The target is a HEAT repeat domain-containing protein from Chloroflexota, possibly a single domain of it.

Target sequence: MTDWQTLLDDLASGDEARAEAAAIRLTVLPLSALEPLLRSENVDVRWWALRALADFPTSEEVINRLVQALDDPSDEIRQCAALGLCHHPHLQAIAPLIGVLASADSMTAHLVRNALVAIGSPAVPALIELLQSGTPAARLEAVRALSEIGDPRAIPALMAVMQTDSALSTHWAKQGLDKLGLGMLYLKPG

Starting minibinder sequence: MSDLELLKKRKDEYVSILEDLGNLEGVEVIEKVYKELVEWYKNGDMDFDGQMEILKDVFENILSQ

The two are predicted to dock like this:
Amino acid sequence: MTDWQTLLDDLASGDEARAEAAAIRLTVLPLSALEPLLRSENVDVRWWALRALADFPTSEEVINRLVQALDDPSDEIRQCAALGLCHHPHLQAIAPLIGVLASADSMTAHLVRNALVAIGSPAVPALIELLQSGTPAARLEAVRALSEIGDPRAIPALMAVMQTDSALSTHWAKQGLDKLGLGMLYLKPG
Amino acid sequence: MSDLELLKKRKDEYVSILEDLGNLEGVEVIEKVYKELVEWYKNGDMDFDGQMEILKDVFENILSQ
Repeated sequence: MTDWQTLLDDLASGDEARAEAAAIRLTVLPLSALEPLLRSENVDVRWWALRALADFPTSEEVINRLVQALDDPSDEIRQCAALGLCHHPHLQAIAPLIGVLASADSMTAHLVRNALVAIGSPAVPALIELLQSGTPAARLEAVRALSEIGDPRAIPALMAVMQTDSALSTHWAKQGLDKLGLGMLYLKPG
Repeated sequence: MSDLELLKKRKDEYVSILEDLGNLEGVEVIEKVYKELVEWYKNGDMDFDGQMEILKDVFENILSQ
């Protein structure tokens, strides 16, 4: 690494090739050296620091920083954080991801749903709760996540969704029940 | 063109494709989903970009079956 100021200038340059070359150097820094970059006023610097952080070995510190970035004012940073959490599935992220899913715009919600699916069965109780108490959009995201995870604990909730008139919710609830072997009820009653 | 007009145009395009494929069950699903998305938009339950993405996802799921 030539020096710190050159690194910052390259990350902030707006030149993707310069920034990408500089970003490779971030992956060998200790987390403490990334902290000021994660707090930079420059969105591009924050983005590259967060992207490098996502390539670190999984740890509570990595998870905490990714979760913190879910509250970033920039859509790009929030989406990068959600994508990073897909590669670091961890129980500590469940509650923060549920919170974002309940209130997020559609693009962020897609990536957050994928992160919850990557966590898998441990996320199911929180998703069932969101399905019962969330806004219509949040409830739909919960159904979609539960359907993809495929944990049998979701069966009562998915069956309840099938009793509603919502074409949206029943579309994914049916897929979830099919995945669990319950989609061909006319062949196996009960 | 308004958001609702664009949503309807996209729905009509998907329906046309499904009709050409002879997938009448898929047409019914898309039409019902479209009606519900319109209600969600009018009630402020989901933004337009969300409406368009969900409609696309349903269409793709139908094609993958």

All structures and binding outcomes here are computed predictions, not measurements.

The first candidate is Asp47Ser + Asp57Asn, and its predicted interaction with the target is greatly weakened. In the starting binder, Asp57 on helix 3 forms a salt bridge with target Arg144, while loop residue Asp47 only grazes target Asp105 and Ser106. The candidate cannot be placed reliably on the target. Removing the charge opposite Arg144 is a plausible cause, though the two edits are not separated. The starting design remains the current lead.

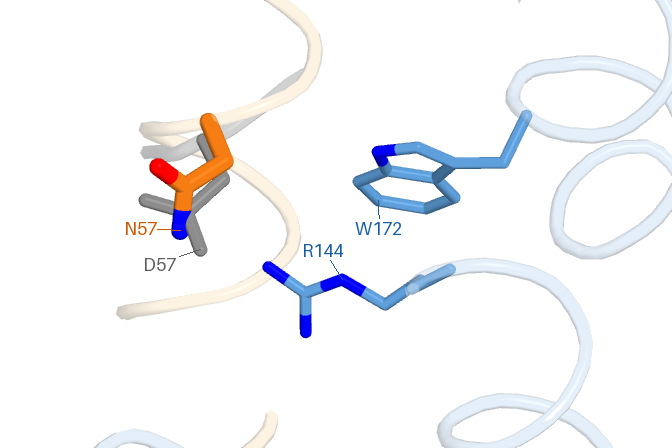
Asp57Asn near target Arg144 and Trp172, with the old side chain gray, the new one orange and target residues blue. Only one of the repeated predictions is pictured each time, with dashes for its possible hydrogen bonds; some don't hold up in repeat predictions, and the text doesn't count them.

Introducing Asp57Tyr into the binder sharply decreases its predicted affinity. Tyrosine puts a bulky, neutral ring where a carboxylate paired with target Arg144, and again no dependable binding geometry emerges. This single edit shows that position 57 is sensitive in its own right, and lost charge would explain both replacements. Asp57 stays.

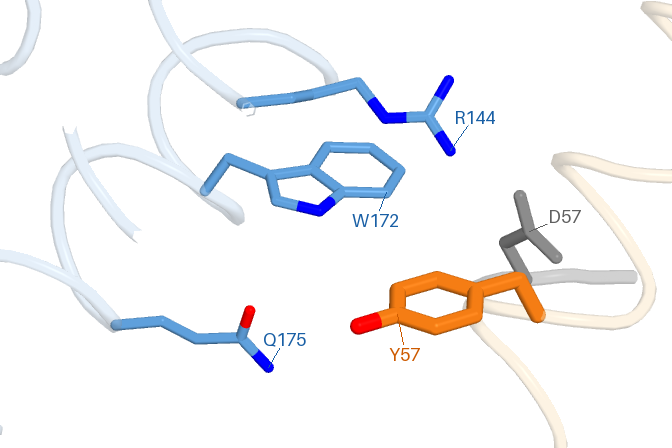
Asp57Tyr beside target Arg144, Trp172 and Gln175.

In the presence of Trp40Ile + Val58Asn, modelled binding appears greatly diminished. In the current lead, Trp40 on helix 2 lies against target Pro136, Ala137, Leu140 and Leu168, and Val58 on helix 3 meets the rings of target His171 and Trp172. The candidate's placement is too uncertain to read new contacts. A short, branched side chain at 40 or a polar amide at 58 could disturb nonpolar packing, but neither can be singled out, and both are dropped.

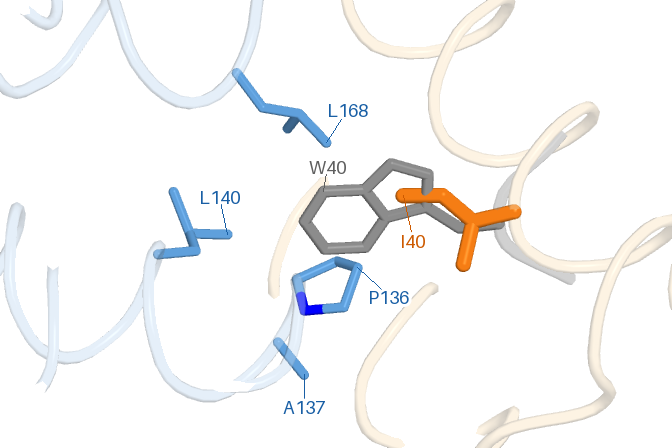
Trp40Ile, overlaid on the earlier design's pose, with target Pro136, Ala137, Leu140 and Leu168.

Predicted affinity after Glu36Leu + Asp47Pro is greatly reduced. Binder Glu36, on helix 2, hydrogen-bonds to target Ser166 and to the backbone of Ala167 and Leu168, where a target helix begins. A carboxylate suits the exposed amide groups at such a helix end, whereas a leucine side chain cannot accept hydrogen bonds. Proline may also distort the binder's loop. With no trustworthy complex, both explanations are tentative, and the current lead stands.

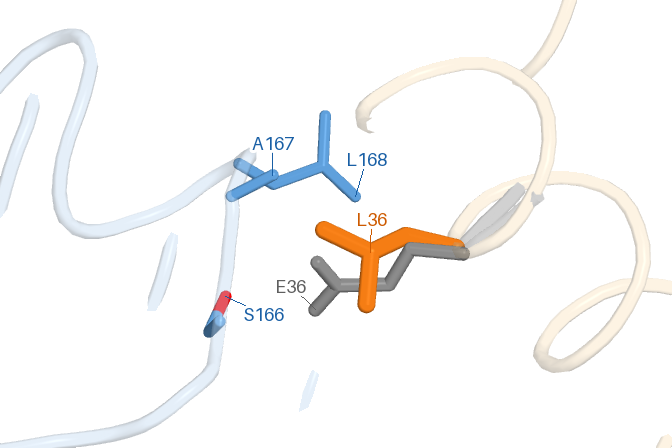
Glu36Leu, superimposed on the earlier design's pose, with target Ser166, Ala167 and Leu168.

In the Gly50Thr variant, the computed interaction with the target is weakened. Gly50, on binder helix 3, hydrogen-bonds through its backbone to target Ser106. Threonine also bonds to that serine, so the contacts do not explain the loss. The helix may simply approach the target more comfortably with no side chain here. Glycine is retained.

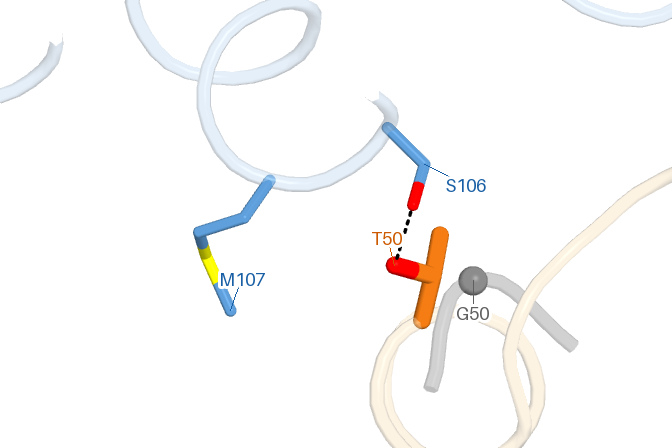
Gly50Thr next to target Ser106 and Met107.

Introducing Lys32Asp + Trp40Met increases the binder's predicted affinity. Position 32, on helix 2, only brushes target Ala167 with either side chain. Met40 keeps tryptophan's contact with target Pro136 but gives up Ala137, Leu140 and Leu168. Elsewhere, binder Asp47 gains a hydrogen bond to the backbone of target Ser106, and binder Glu53 gains a salt bridge with target Arg144. The slimmer, more flexible methionine may let the binder settle into these polar contacts, although this pair alone cannot assign the credit. Both edits enter the current lead.

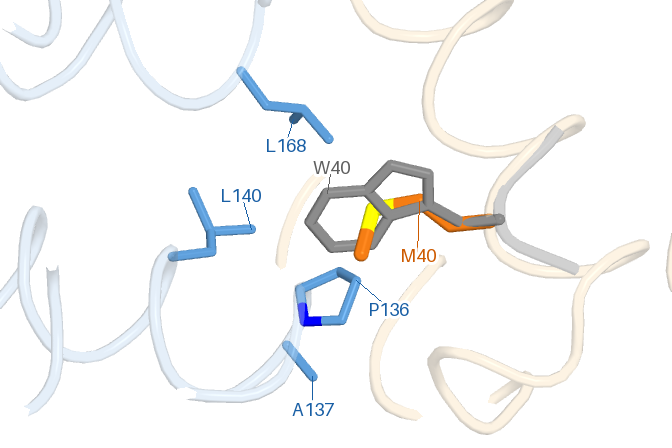
Trp40Met with target Pro136, Ala137, Leu140 and Leu168.

With the reversion Met40Trp, modelled binding appears diminished. Tryptophan recovers its contacts with target Ala137, Leu140 and Leu168, and binder Ile54 now touches Leu140, but the new bonds made by binder Asp47 and Glu53 disappear. Because Asp32 is still present, this comparison isolates methionine as the preferred residue at 40. Broader local packing seems to come at the expense of the fit elsewhere. Met40 is kept.

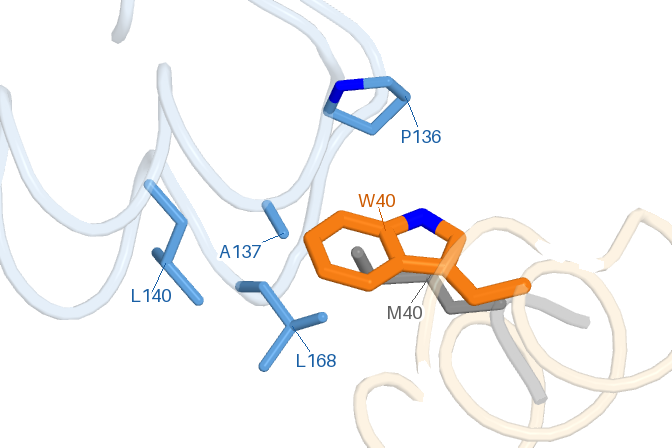
Met40Trp with target Pro136, Ala137, Leu140 and Leu168.

Expected affinity after Val33Tyr + Asn61Phe is much reduced. On binder helix 2, Tyr33 preserves valine's contacts with target Ala167 and Leu168 and adds packing and a hydrogen bond to His171. On helix 3, Phe61 rests against target His171 and Gln175 but cannot make the hydrogen bonds that Asn61 made to them. Binder Asp47 also loses its bond to the backbone of target Ser106. The lost polar pairings, or crowding by two large rings around His171, may outweigh the additions. Neither edit is carried forward.

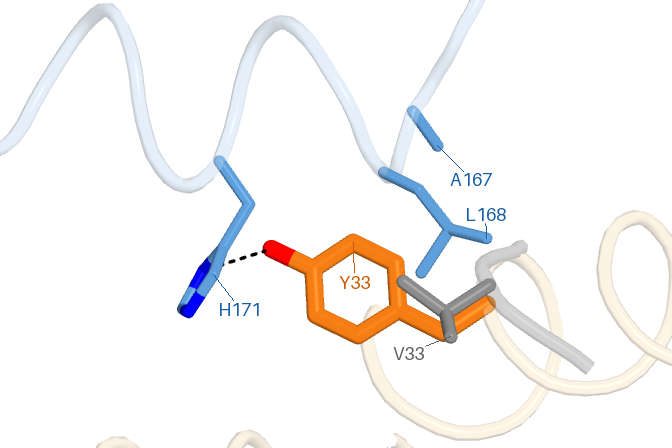
Val33Tyr alongside target Ala167, Leu168 and His171.

In the Asp45Ile variant, the interaction is predicted to weaken. Asp45, in the binder loop between helices 2 and 3, sits against target Pro136. Isoleucine touches target Ala137 instead, and binder Met40 loses its own contact with Pro136. The branched side chain may shift this part of the binder off the proline, so that extra hydrophobic surface brings no benefit. The current lead keeps Asp45.

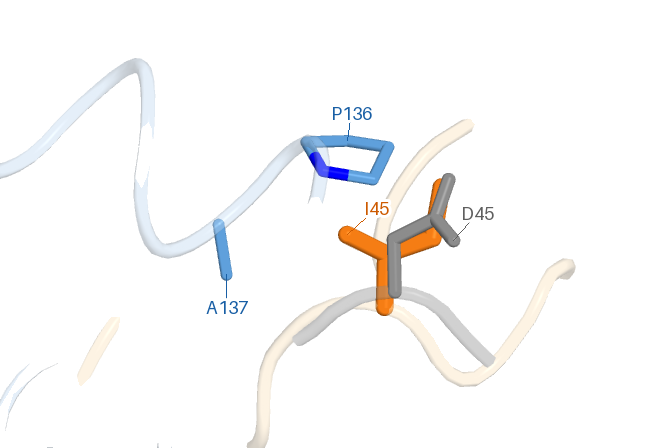
Asp45Ile near target Pro136 and Ala137.

Introducing Glu36Asp + Asp45Ala greatly decreases computed affinity. No reliable bound arrangement is found, leaving only the old contacts to interpret. Aspartate retains the charge of binder Glu36 but is one methylene shorter, and may not reach target Ser166 and the neighbouring backbone. Alanine trims away much of the binder side chain that met target Pro136. Either could contribute, and both edits are discarded.

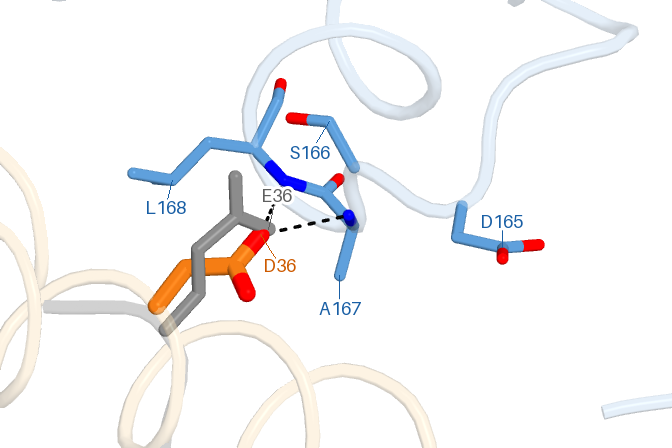
Glu36Asp with target Asp165, Ser166, Ala167 and Leu168.

In the presence of Ile54Asn, predicted binding appears enhanced. Ile54, on binder helix 3, lay against target Trp172, whereas asparagine hydrogen-bonds to target Arg144. Its neighbours adjust: binder Asp57 now packs against Arg144, Asn61 reaches Trp172, and Gln65 takes over from Asn61 in bonding to target Gln175. Binder Glu53 loses its salt bridge with Arg144. A small amide probably suits the edge of this charged group better than a hydrocarbon does, though the gain may be spread across the rearranged contacts. Asn54 joins the current lead.

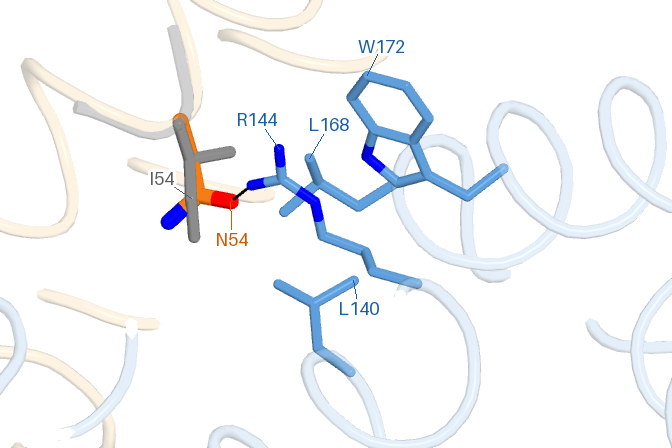
Ile54Asn among target Leu140, Arg144, Leu168 and Trp172.

Modelled affinity after Gln51Leu + Glu53Met is improved. In the current lead, neither of these helix 3 residues holds a persistent contact with the target. Leu51 still has none, but Met53 lies across target Ser106, Met107 and His110. A long, flexible, nonpolar side chain is a good match for a methionine and a histidine ring, making this the likelier source of the gain. Leu51 could still help indirectly, for example by stabilizing the binder's fold. The two edits are carried forward together.

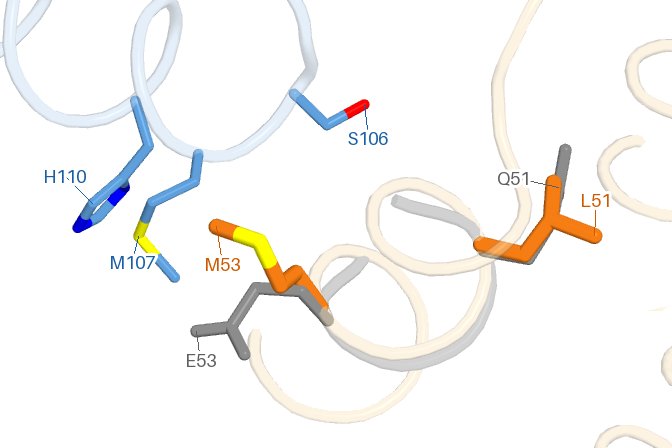
Gln51Leu + Glu53Met with target Ser106, Met107 and His110.

In the Glu36Leu variant, the predicted interaction is severely weakened. Leucine still touches target Ser166 and Leu168, but the hydrogen bonds to Ser166 and the backbone of Ala167 and Leu168 are gone, and binder Leu37 loses contact with Leu168. Seen earlier only with Asp47Pro, this edit now proves costly alone. Packing apparently cannot substitute for a carboxylate capping the target helix, and Glu36 stays.

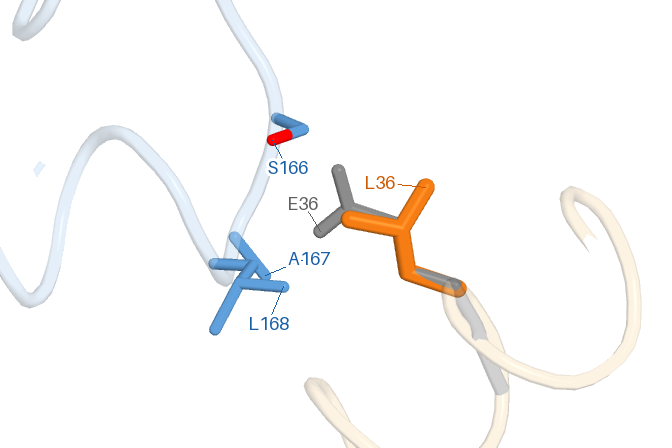
Glu36Leu beside target Ser166, Ala167 and Leu168.

Introducing Val29Leu + Asp49Asn leaves expected affinity essentially unchanged. On binder helix 2, the longer Leu29 turns a glancing contact with target His171 into real packing. On helix 3, position 49 only skims target Ser106, whether charged or neutral. Both positions seem peripheral, although small opposing effects could be cancelling. The current lead is retained without these edits.

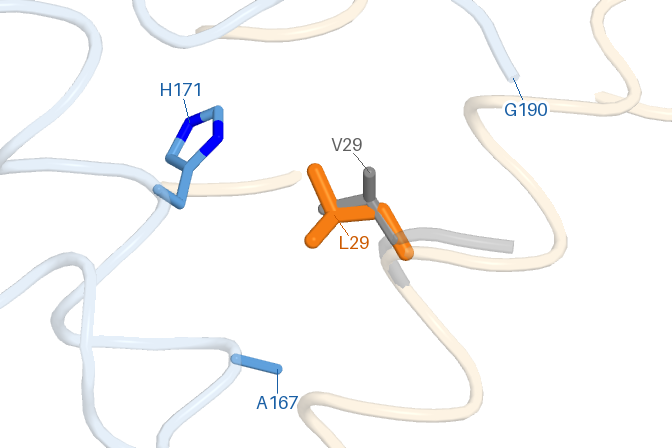
Val29Leu near target Ala167, His171 and Gly190.

With Glu36Lys + Asn61Ile, computed binding appears strongly diminished. Binder Lys36 remains against target Ser166 and Leu168 but makes none of glutamate's hydrogen bonds, and it brings a positive charge to a helix end that generally prefers a negative one. Binder Ile61 keeps contact with target Trp172 and Gln175 but loses the hydrogen bond to His171, while binder Val33 parts from target Ala167. Given the result for Glu36Leu alone, position 36 probably accounts for much of the loss, though the share from Ile61 is unknown. Neither edit is adopted.

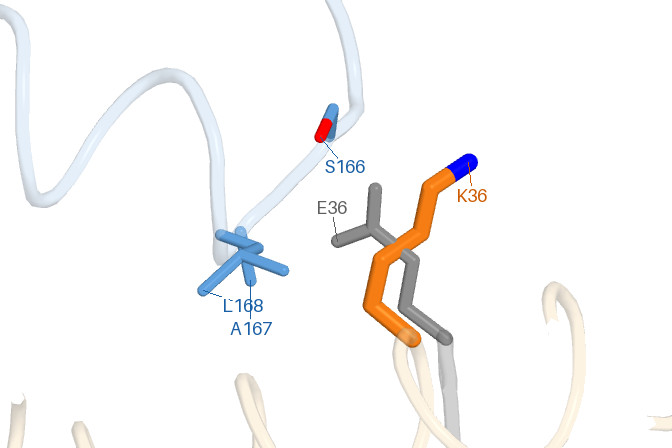
Glu36Lys beside target Ser166, Ala167 and Leu168.

The best design overall carries Lys32Asp + Trp40Met + Gln51Leu + Glu53Met + Ile54Asn. It is predicted to bind far better than the starting design, and its interface is modelled with confidence.

Final sequence: MSDLELLKKRKDEYVSILEDLGNLEGVEVIEDVYKELVEMYKNGDMDFDGLMMNLKDVFENILSQ

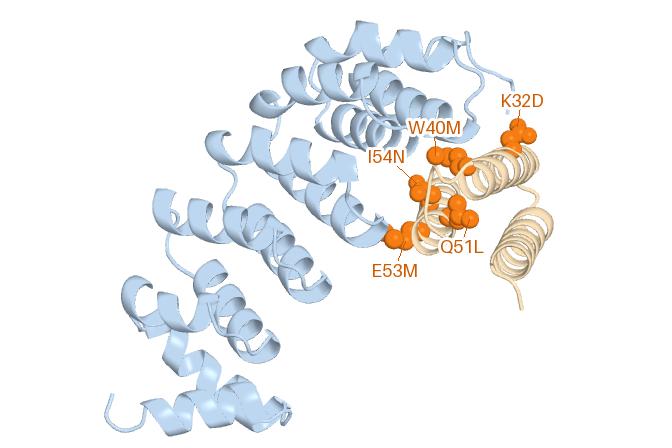
The whole final complex, with the target pale blue, the binder pale orange and side chains that differ from the start as orange spheres.

On binder helix 2, the predictions favor glutamate at 36, bonded to target Ser166 and the backbone of Ala167 and Leu168, with nonpolar Val33 and Leu37 covering Leu168 alongside it. At 40 they prefer flexible methionine to tryptophan, despite its smaller footprint. In the following loop, Asp45 shares target Pro136 with Met40, and Asp47 bonds to target Ser106.

On helix 3, they favor glycine at 50 next to target Ser106, and a small amide at 54 with a carboxylate at 57 to engage target Arg144. Methionine at 53 covers target Ser106, Met107 and His110, though its benefit is seen only together with Leu51. Further along, nonpolar Val58 meets target His171 and Trp172, while the amides of Asn61 and Gln65 bond to target His171 and Gln175, respectively.

The clearest things to avoid, each predicted from a single edit, are leucine at 36 and tyrosine at 57, followed by tryptophan at 40, isoleucine at 45 and threonine at 50. Paired edits also caution against shortening Glu36 or reversing its charge, neutralizing Asp57, making Val58 polar and making Asn61 hydrophobic. Overall, the predictions favor adding nonpolar contact where a side chain is otherwise idle, while preserving the polar anchors at target Ser166 and Arg144.